A binder for this site on bL28, a protein of the bacterial large ribosomal subunit, has to cover a chemically mixed surface. Strands, loops and a helix present aromatic and aliphatic side chains among charged groups and exposed backbone. Burying the greasy parts is generally favorable, but a polar group taken out of water needs a new partner.

Target sequence: MARRCTITGKGPQSGNNVSHALNRTRRRFLPNIQDTSFYSETLERWVKIRVSARGMRTVEHKGGLDAFLADTAKTKLDPSLRALKAEIEKKKAETAA

Starting design: SREERIMRDFFRDQIRHHLKAREQFLREGGRSEEDIAELMNILRKLGRISMRKFEERMAAALAAQ

A model of the two together, with the target as the first chain:
């Protein structure tokens, strides 16, 4: 599994532009793609998510992790985030019941 | 109330802990001071969003009591 930001979904593989960006980004970006803790108000807990600086900015602009997941189509999400999105949606449905 | 203040302070301390740990990690990873400042600014903004969301949830929970 290539190390890419789970938030943006943008990466070298989205158009056959594969190895260069990840391997050629001066390796300094690899340490920045690590678990960052985000608070999910729906789940009422902190969630660690693999993210880049751009990913962090995107989540911040969307108004937080839950807002970002709600606003982003499931098919555009990294597989690991799809489970999280589903968990949040399930929790919202349970609270509404 | 006193309970609200205690919960709020605890959550704020969690945010500070995450911020401090992340900053140290970035510094140990060899990031320039400029990169660290930029990344920490984003994380502080995220922290403020989290604080607001936590306070909203806390107020709703207490009102339901």
């Amino acid at each position: 599994m290539a190390r890419r930001c789970t938030i943006t979904g943008k990466g070298p593989q989205s158009g056959n532009n594969v190895s260069h960006a990840l391997n050629r980004t001066r390796r300094r970006f690899l340490p920045n793609i690590q678990d960052t803790s985000f608070y999910s108000e729906t789940l009422e807990r902190w969630v660690k998510i693999r993210v880049s600086a751009r990913g962090m900015r995107t989540v911040e602009h969307k108004g937080g992790l839950d807002a970002f997941l709600a606003d982003t189509a499931k098919t555009k999400l990294d597989p690991s985030l799809r489970a999280l999105k589903a968990e949040i949606e399930k929790k919202k449905a349970e609270t509404a019941a | 109330s006193r309970e609200e203040r205690i919960m709020r302070d605890f959550f704020r301390d969690q945010i500070r802990h995450h911020l401090k740990a992340r900053e140290q990690f970035l510094r140990e990873g060899g990031r320039s001071e400029e990169d660290i400042a930029e990344l920490m600014n984003i994380l502080r903004k995220l922290g403020r969003i989290s604080m607001r969301k936590f306070e909203e949830r806390m107020a709703a929970a207490l009102a339901a009591q």

The binder is a 65-residue miniprotein that meets the target with two helices. Every structure and outcome here is computed, and none is measured. Each candidate carries one or more substitutions in the working design, which is the best binder so far.

## Candidate 1: R22Q

Does R22Q, in the binder's first helix, raise predicted binding?

Prediction: It does. The arginine hydrogen-bonds to the backbone of target D35, whereas glutamine only grazes the target strand from Q34 to S37. Elsewhere, binder R31 gains a hydrogen bond to target Q34, and binder L39 gains contact with target M56. The shorter side chain may let these neighbors settle more closely. R22Q enters the working design.

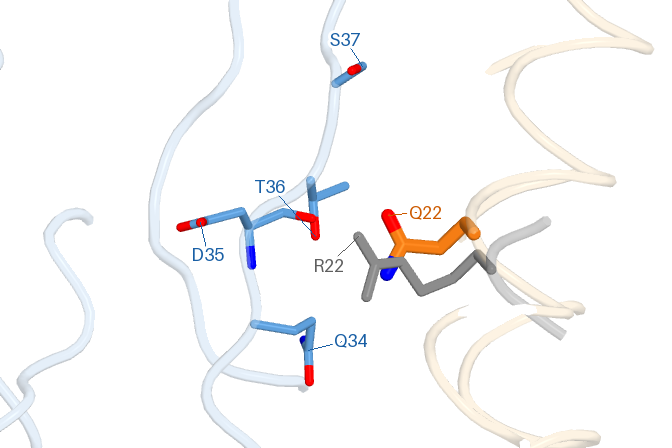
R22Q beside target Q34, D35, T36 and S37, with the old side chain gray, the new one orange and target residues blue. The close-ups each come from a single predicted structure, whose polar contacts are dashed; the text goes by what most predictions agree on, which may be fewer bonds.

## Candidate 2: Q22L

True or false: Q22L weakens modelled binding to the target.

Prediction: True, and by a lot. Glutamine sits lightly against the target strand, yet with leucine the binder cannot be placed reliably, so there are no new contacts to interpret. One possibility is that the strand's backbone needs a polar neighbor. Q22 stays.

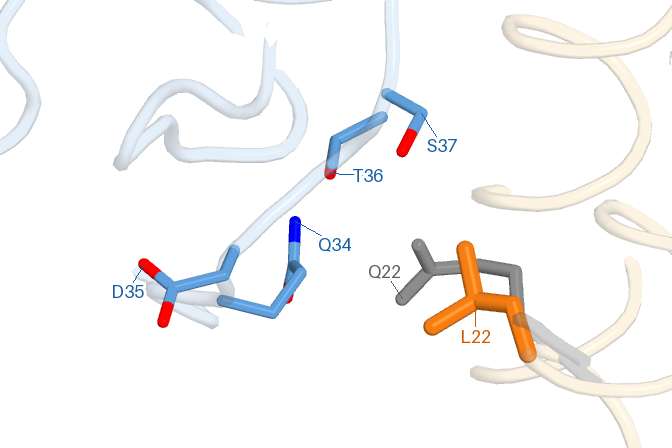
Q22L laid onto the earlier design's pose, near target Q34, D35, T36 and S37.

## Candidate 3: L26M

Is predicted binding preserved, improved or reduced after L26M in the first helix?

Prediction: Preserved. Leucine and methionine both rest against target Q34, suggesting that either hydrophobic side chain can serve. Binder R31 adds a hydrogen bond to the backbone of target P31 without evident benefit. The working design keeps L26.

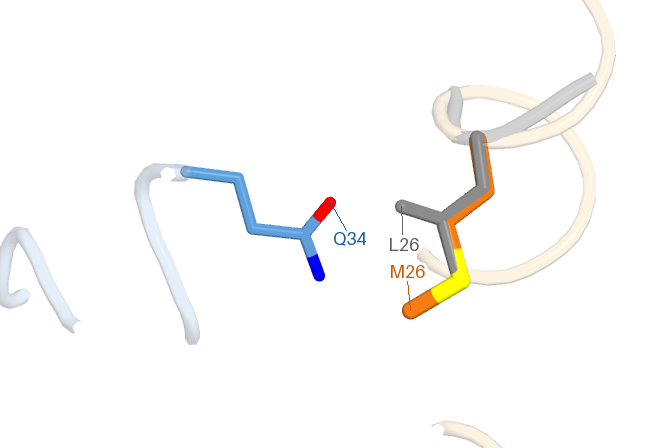
L26M next to target Q34.

## Candidate 4: K53F

If K53F in the second helix were the only change, would computed binding remain the same?

Prediction: No, it would decrease. Both residues touch target E41, but phenylalanine offers that acidic side chain no positive charge. Binder I49 also loses contact with target E60, and binder R57 with target E41. The missing charge and looser packing may both contribute. K53 is retained.

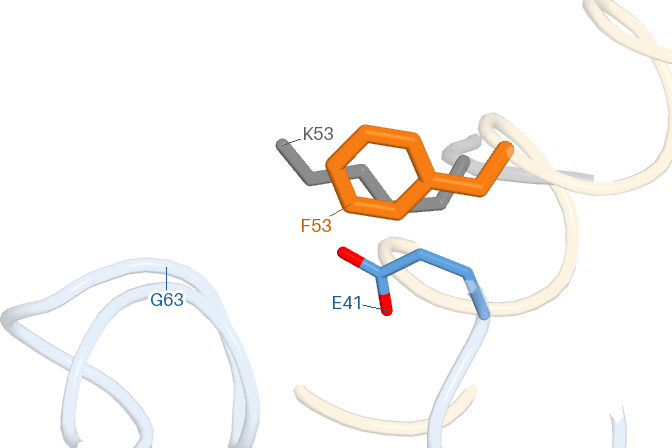
K53F with target E41 and G63.

## Candidate 5: Q22L and D35L

Does pairing Q22L with D35L, in the binder's second helix, raise predicted binding?

Prediction: It doesn't; it lowers it sharply. Beforehand, binder Q22 skims the target strand and binder D35 just reaches target N32. With the leucines, no dependable arrangement of the complex emerges. Q22L alone has that effect too, so D35L evidently fails to rescue it, though its own effect is unknown. Neither is kept.

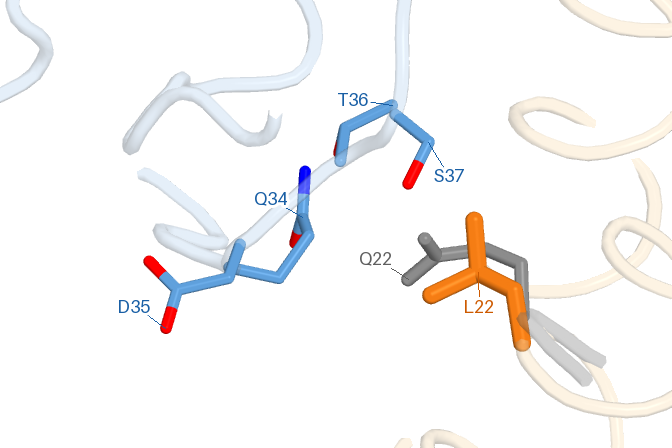
Q22L superposed on the earlier design's pose, with target Q34, D35, T36 and S37.

## Candidate 6: Q22F and I42V

True or false: Q22F, together with I42V in the second helix, gives a weaker predicted binder.

Prediction: True, a much weaker one. Phenylalanine presses against target Q34, T36 and M56, making fuller contact than glutamine, but binder R31 loses its hydrogen bond to target Q34. Valine keeps isoleucine's contacts with target M56 and R57. The ring may crowd a polar region, although the smaller valine could share the blame. Both are discarded.

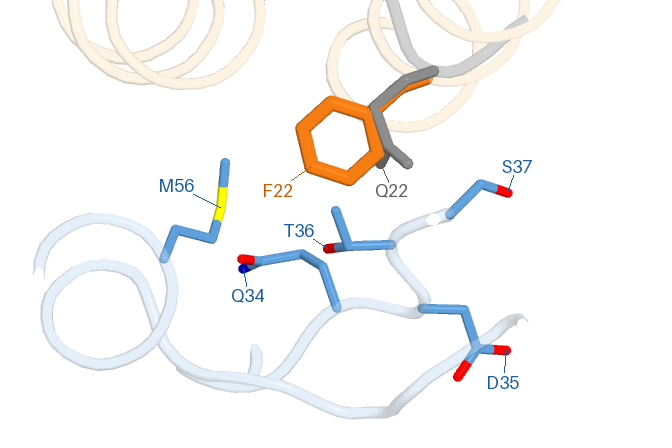
Q22F among target Q34, D35, T36, S37 and M56.

## Candidate 7: H18Y

Does H18Y in the first helix preserve, improve or reduce modelled binding?

Prediction: It preserves it. Histidine lies against target S37 and W46. Tyrosine leaves that tryptophan but still touches target S37 and hydrogen-bonds to its backbone. Binder L46 gains contact with target M56, and binder F54 with target Y39, while hydrogen bonds from binder Q14 to target W46 and binder R31 to target Q34 disappear. Gains and losses seem to cancel, and H18 stays.

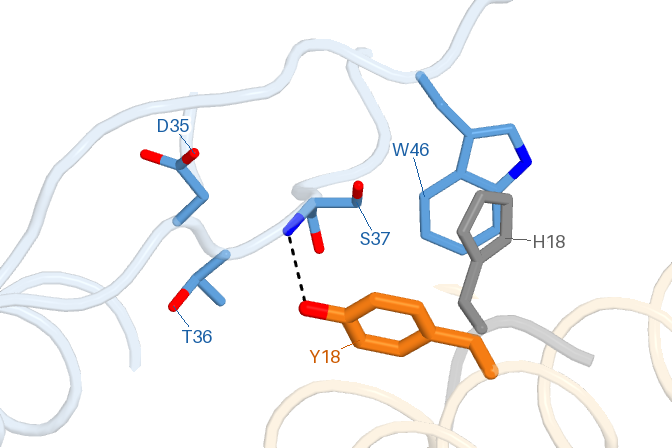
H18Y alongside target D35, T36, S37 and W46.

## Candidate 8: R31F and I49S

With R31F in the binder's loop and I49S in its second helix, would predicted binding be unchanged?

Prediction: No, it would fall. Phenylalanine touches target P31 as well as N32, but cannot make arginine's hydrogen bond to target Q34. Isoleucine covers target E60 and G63, while serine scarcely reaches the glycine. Either loss could outweigh a new hydrogen bond from binder K53 to the backbone of target G63. The pair is dropped.

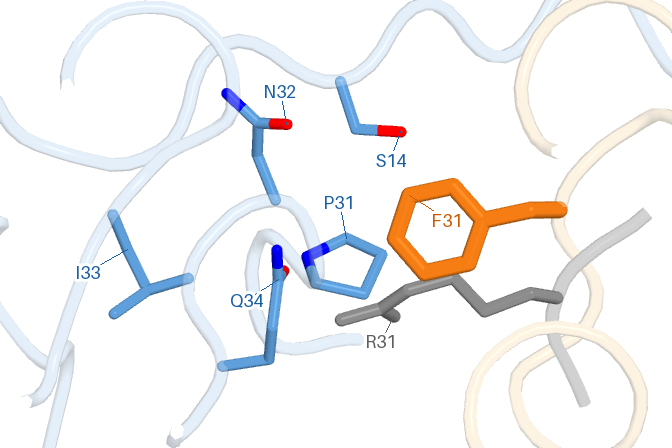
R31F near target S14, P31, N32, I33 and Q34.

## Candidate 9: L46I

Does L46I, in the binder's second helix, raise computed binding?

Prediction: It does. Both isomers sit against target F38, V59 and E60, a largely hydrophobic patch. The new contacts arise elsewhere, as binder Q22 and L43 both meet target T36. Isoleucine branches closer to the backbone, which may seat the helices more snugly. L46I joins R22Q in the working design.

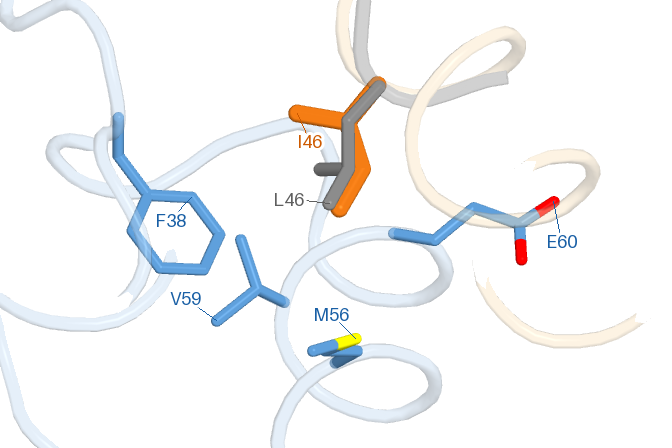
L46I with target F38, M56, V59 and E60.

## Candidate 10: H18S

True or false: H18S weakens the binder's expected hold on the target.

Prediction: True, greatly. Serine still touches target W46 but gives up histidine's contact with target S37. Binder L43 also parts from target T36, and binder I46 from target V59. Since tyrosine is tolerated here, the position probably needs enough bulk to reach the strand. H18 remains.

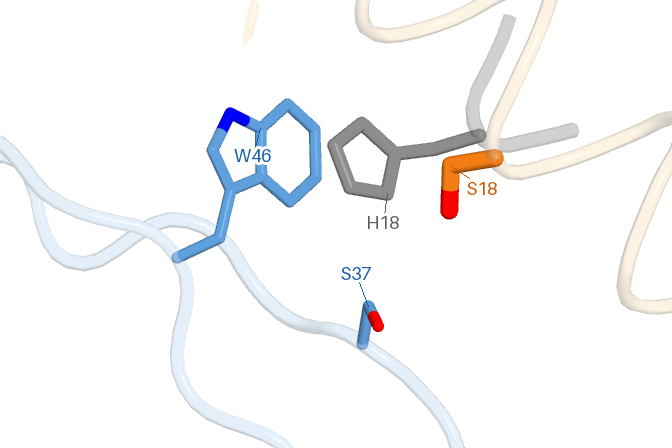
H18S beside target S37 and W46.

## Candidate 11: F11W

Is modelled binding preserved, improved or reduced following F11W in the first helix?

Prediction: Reduced, severely. Either ring contacts target Y39 and W46, but with tryptophan, binder Q14 loses its hydrogen bond to target W46. Binder K53 gains a salt bridge with target E41 and a hydrogen bond to the backbone of target G63. The larger ring may fit poorly, though the contacts do not explain so large a drop. F11 is kept.

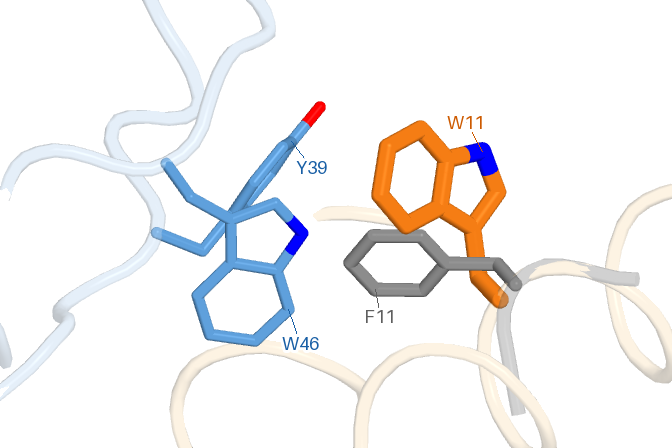
F11W against target Y39 and W46.

## Candidate 12: F10E and E38I

If F10E in the first helix and E38I in the second were the only differences, would predicted binding stay the same?

Prediction: No, it would increase. Binder position 10 makes no lasting contact with the target in either form. Binder E38 forms a salt bridge with target R57, which isoleucine merely brushes. The contacts do not account for the gain, and neither substitution can be credited alone. Both enter the working design.

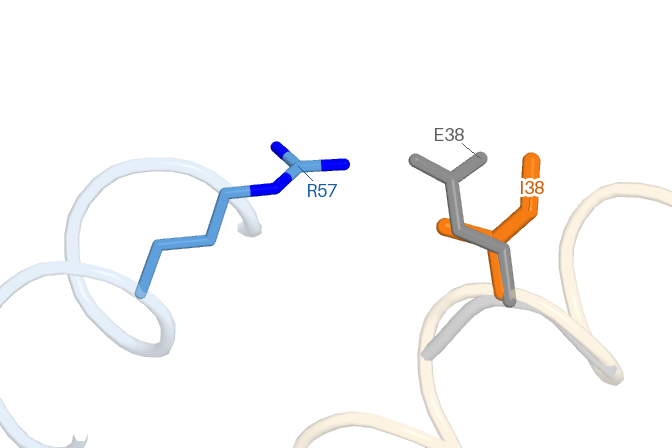
E38I next to target R57.

## Candidate 13: F11I and K45Q

Does F11I, combined with K45Q in the second helix, raise modelled binding?

Prediction: It doesn't; it lowers it steeply. Isoleucine keeps phenylalanine's contact with target Y39 but misses target W46. Glutamine touches target E60 as lysine does, without the complementary charge. Binder I42 gains contact with target E60, and binder R57 with target T42. However, binder R57 loses its salt bridge with target E44, and binder Q22 loses a hydrogen bond it has by now formed to the backbone of target D35. Either substitution could be responsible, and neither is adopted.

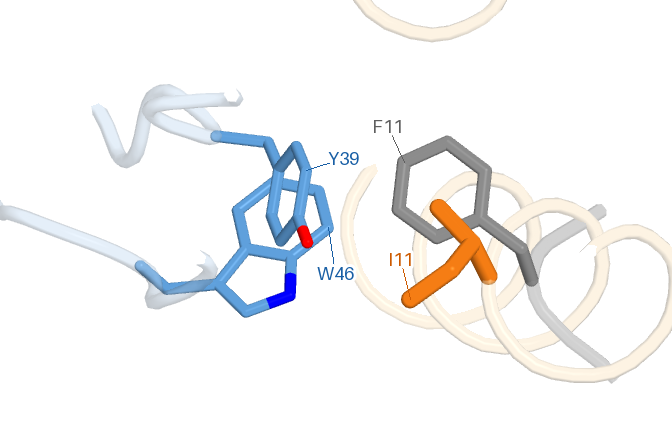
F11I with target Y39 and W46.

## Candidate 14: R57K

True or false: R57K, late in the binder's second helix, weakens predicted binding.

Prediction: False; it hardly shifts. Lysine preserves arginine's salt bridge with target E44 and its hydrogen bond to the backbone of target E41. It loses packing against that glutamate but hydrogen-bonds to the backbone of target T42. Either positive side chain appears adequate. The working design retains arginine.

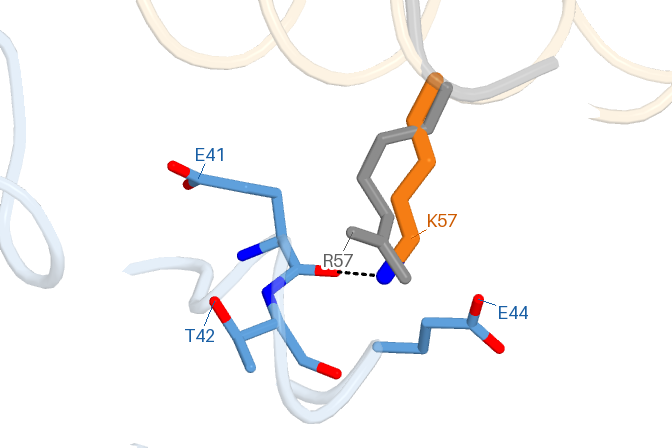
R57K near target E41, T42 and E44.

## Candidate 15: F54L

Does F54L in the second helix leave computed binding preserved, improved or reduced?

Prediction: Reduced. Phenylalanine only grazes target Y39, and leucine makes no persistent contact. Yet binder F11 loses target W46, binder S50 loses target Y39, and binder R57 loses its hydrogen bond to the backbone of target E41, although binder K53 gains one to the backbone of target G63. The ring may brace its neighbors from behind the interface. F54 stays.

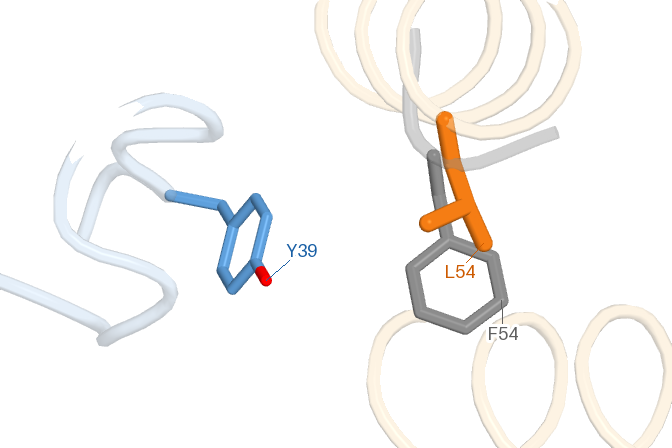
F54L beside target Y39.

## Candidate 16: R31E and K53Y

Would predicted binding hold steady with R31E and K53Y together?

Prediction: No, it would fall a long way. Glutamate keeps the hydrogen bond to target Q34 while shifting from target N32 to P31. Tyrosine keeps the contact with target E41 and hydrogen-bonds to the backbone of target G63. These contacts offer little explanation. Losing positive charge beside target E41 may matter, as suggested for K53F, but so may the loop's charge reversal. Neither is carried forward.

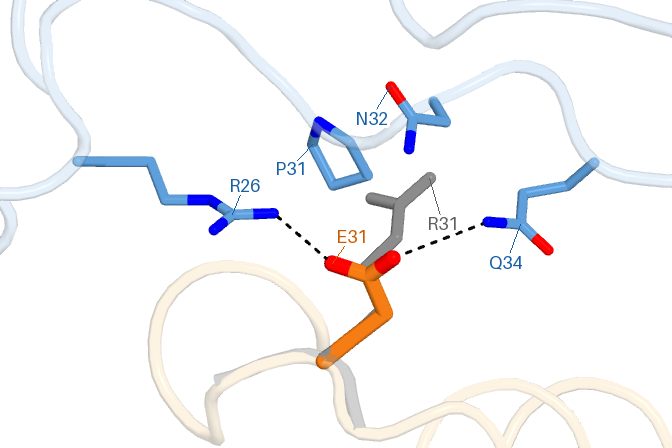
R31E with target R26, P31, N32 and Q34, the old binder laid onto the new pose.

## Candidate 17: I46Y

Does I46Y raise the binder's expected affinity?

Prediction: It doesn't; it lowers it greatly. Tyrosine still meets target F38 and V59, but trades target E60 for G64 and hydrogen-bonds to the backbone of target L65. Binder R57 gains packing against target E44. Meanwhile, binder Q22 leaves target T36, binder I49 leaves target G63, and binder R31 loses its hydrogen bond to target Q34. The ring is plausibly too large for a patch that accepts leucine and isoleucine. I46 remains.

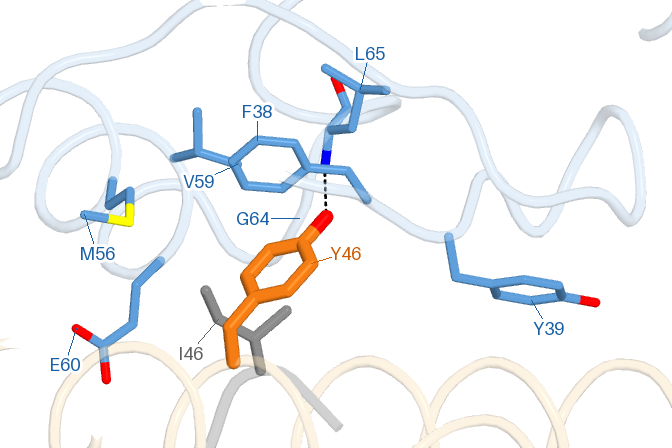
I46Y among target F38, Y39, M56, V59, E60, G64 and L65.

## The final design

The best design is candidate 12, carrying R22Q, L46I, F10E and E38I. It is predicted to bind far better than the starting design, and its interface is modelled with confidence.

Final sequence: SREERIMRDEFRDQIRHHLKAQEQFLREGGRSEEDIAILMNILRKIGRISMRKFEERMAAALAAQ

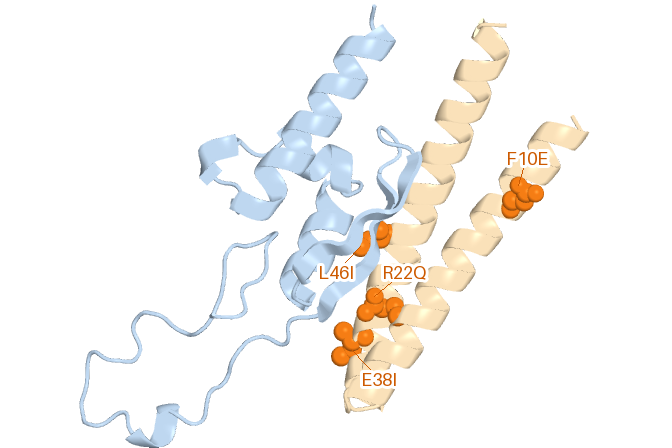
The final complex, with the target pale blue, the binder pale orange and side chains that differ from the start as orange spheres.

Along the binder's first helix, the predictions favor phenylalanine at 11 against target Y39 and W46, with binder Q14 and I15 also meeting that tryptophan. Beside the target strand, they favor histidine or tyrosine at 18, glutamine at 22, and leucine or methionine at 26. In the loop, binder R31 supplies a hydrogen bond to target Q34.

On the second helix, they favor isoleucine at 46 against target F38 and V59, within an aliphatic face that includes binder L39, I42, L43 and I49. Near target E41 and E44, they favor lysine at 53 and either arginine or lysine at 57, with phenylalanine at 54 as a likely support.

The predictions argue against leucine and perhaps other hydrophobic residues at binder position 22, serine at 18, tryptophan at 11, tyrosine at 46, an aromatic residue at 53 and leucine at 54. Overall, they favor side chains that fit their own patch while leaving the surrounding contacts intact.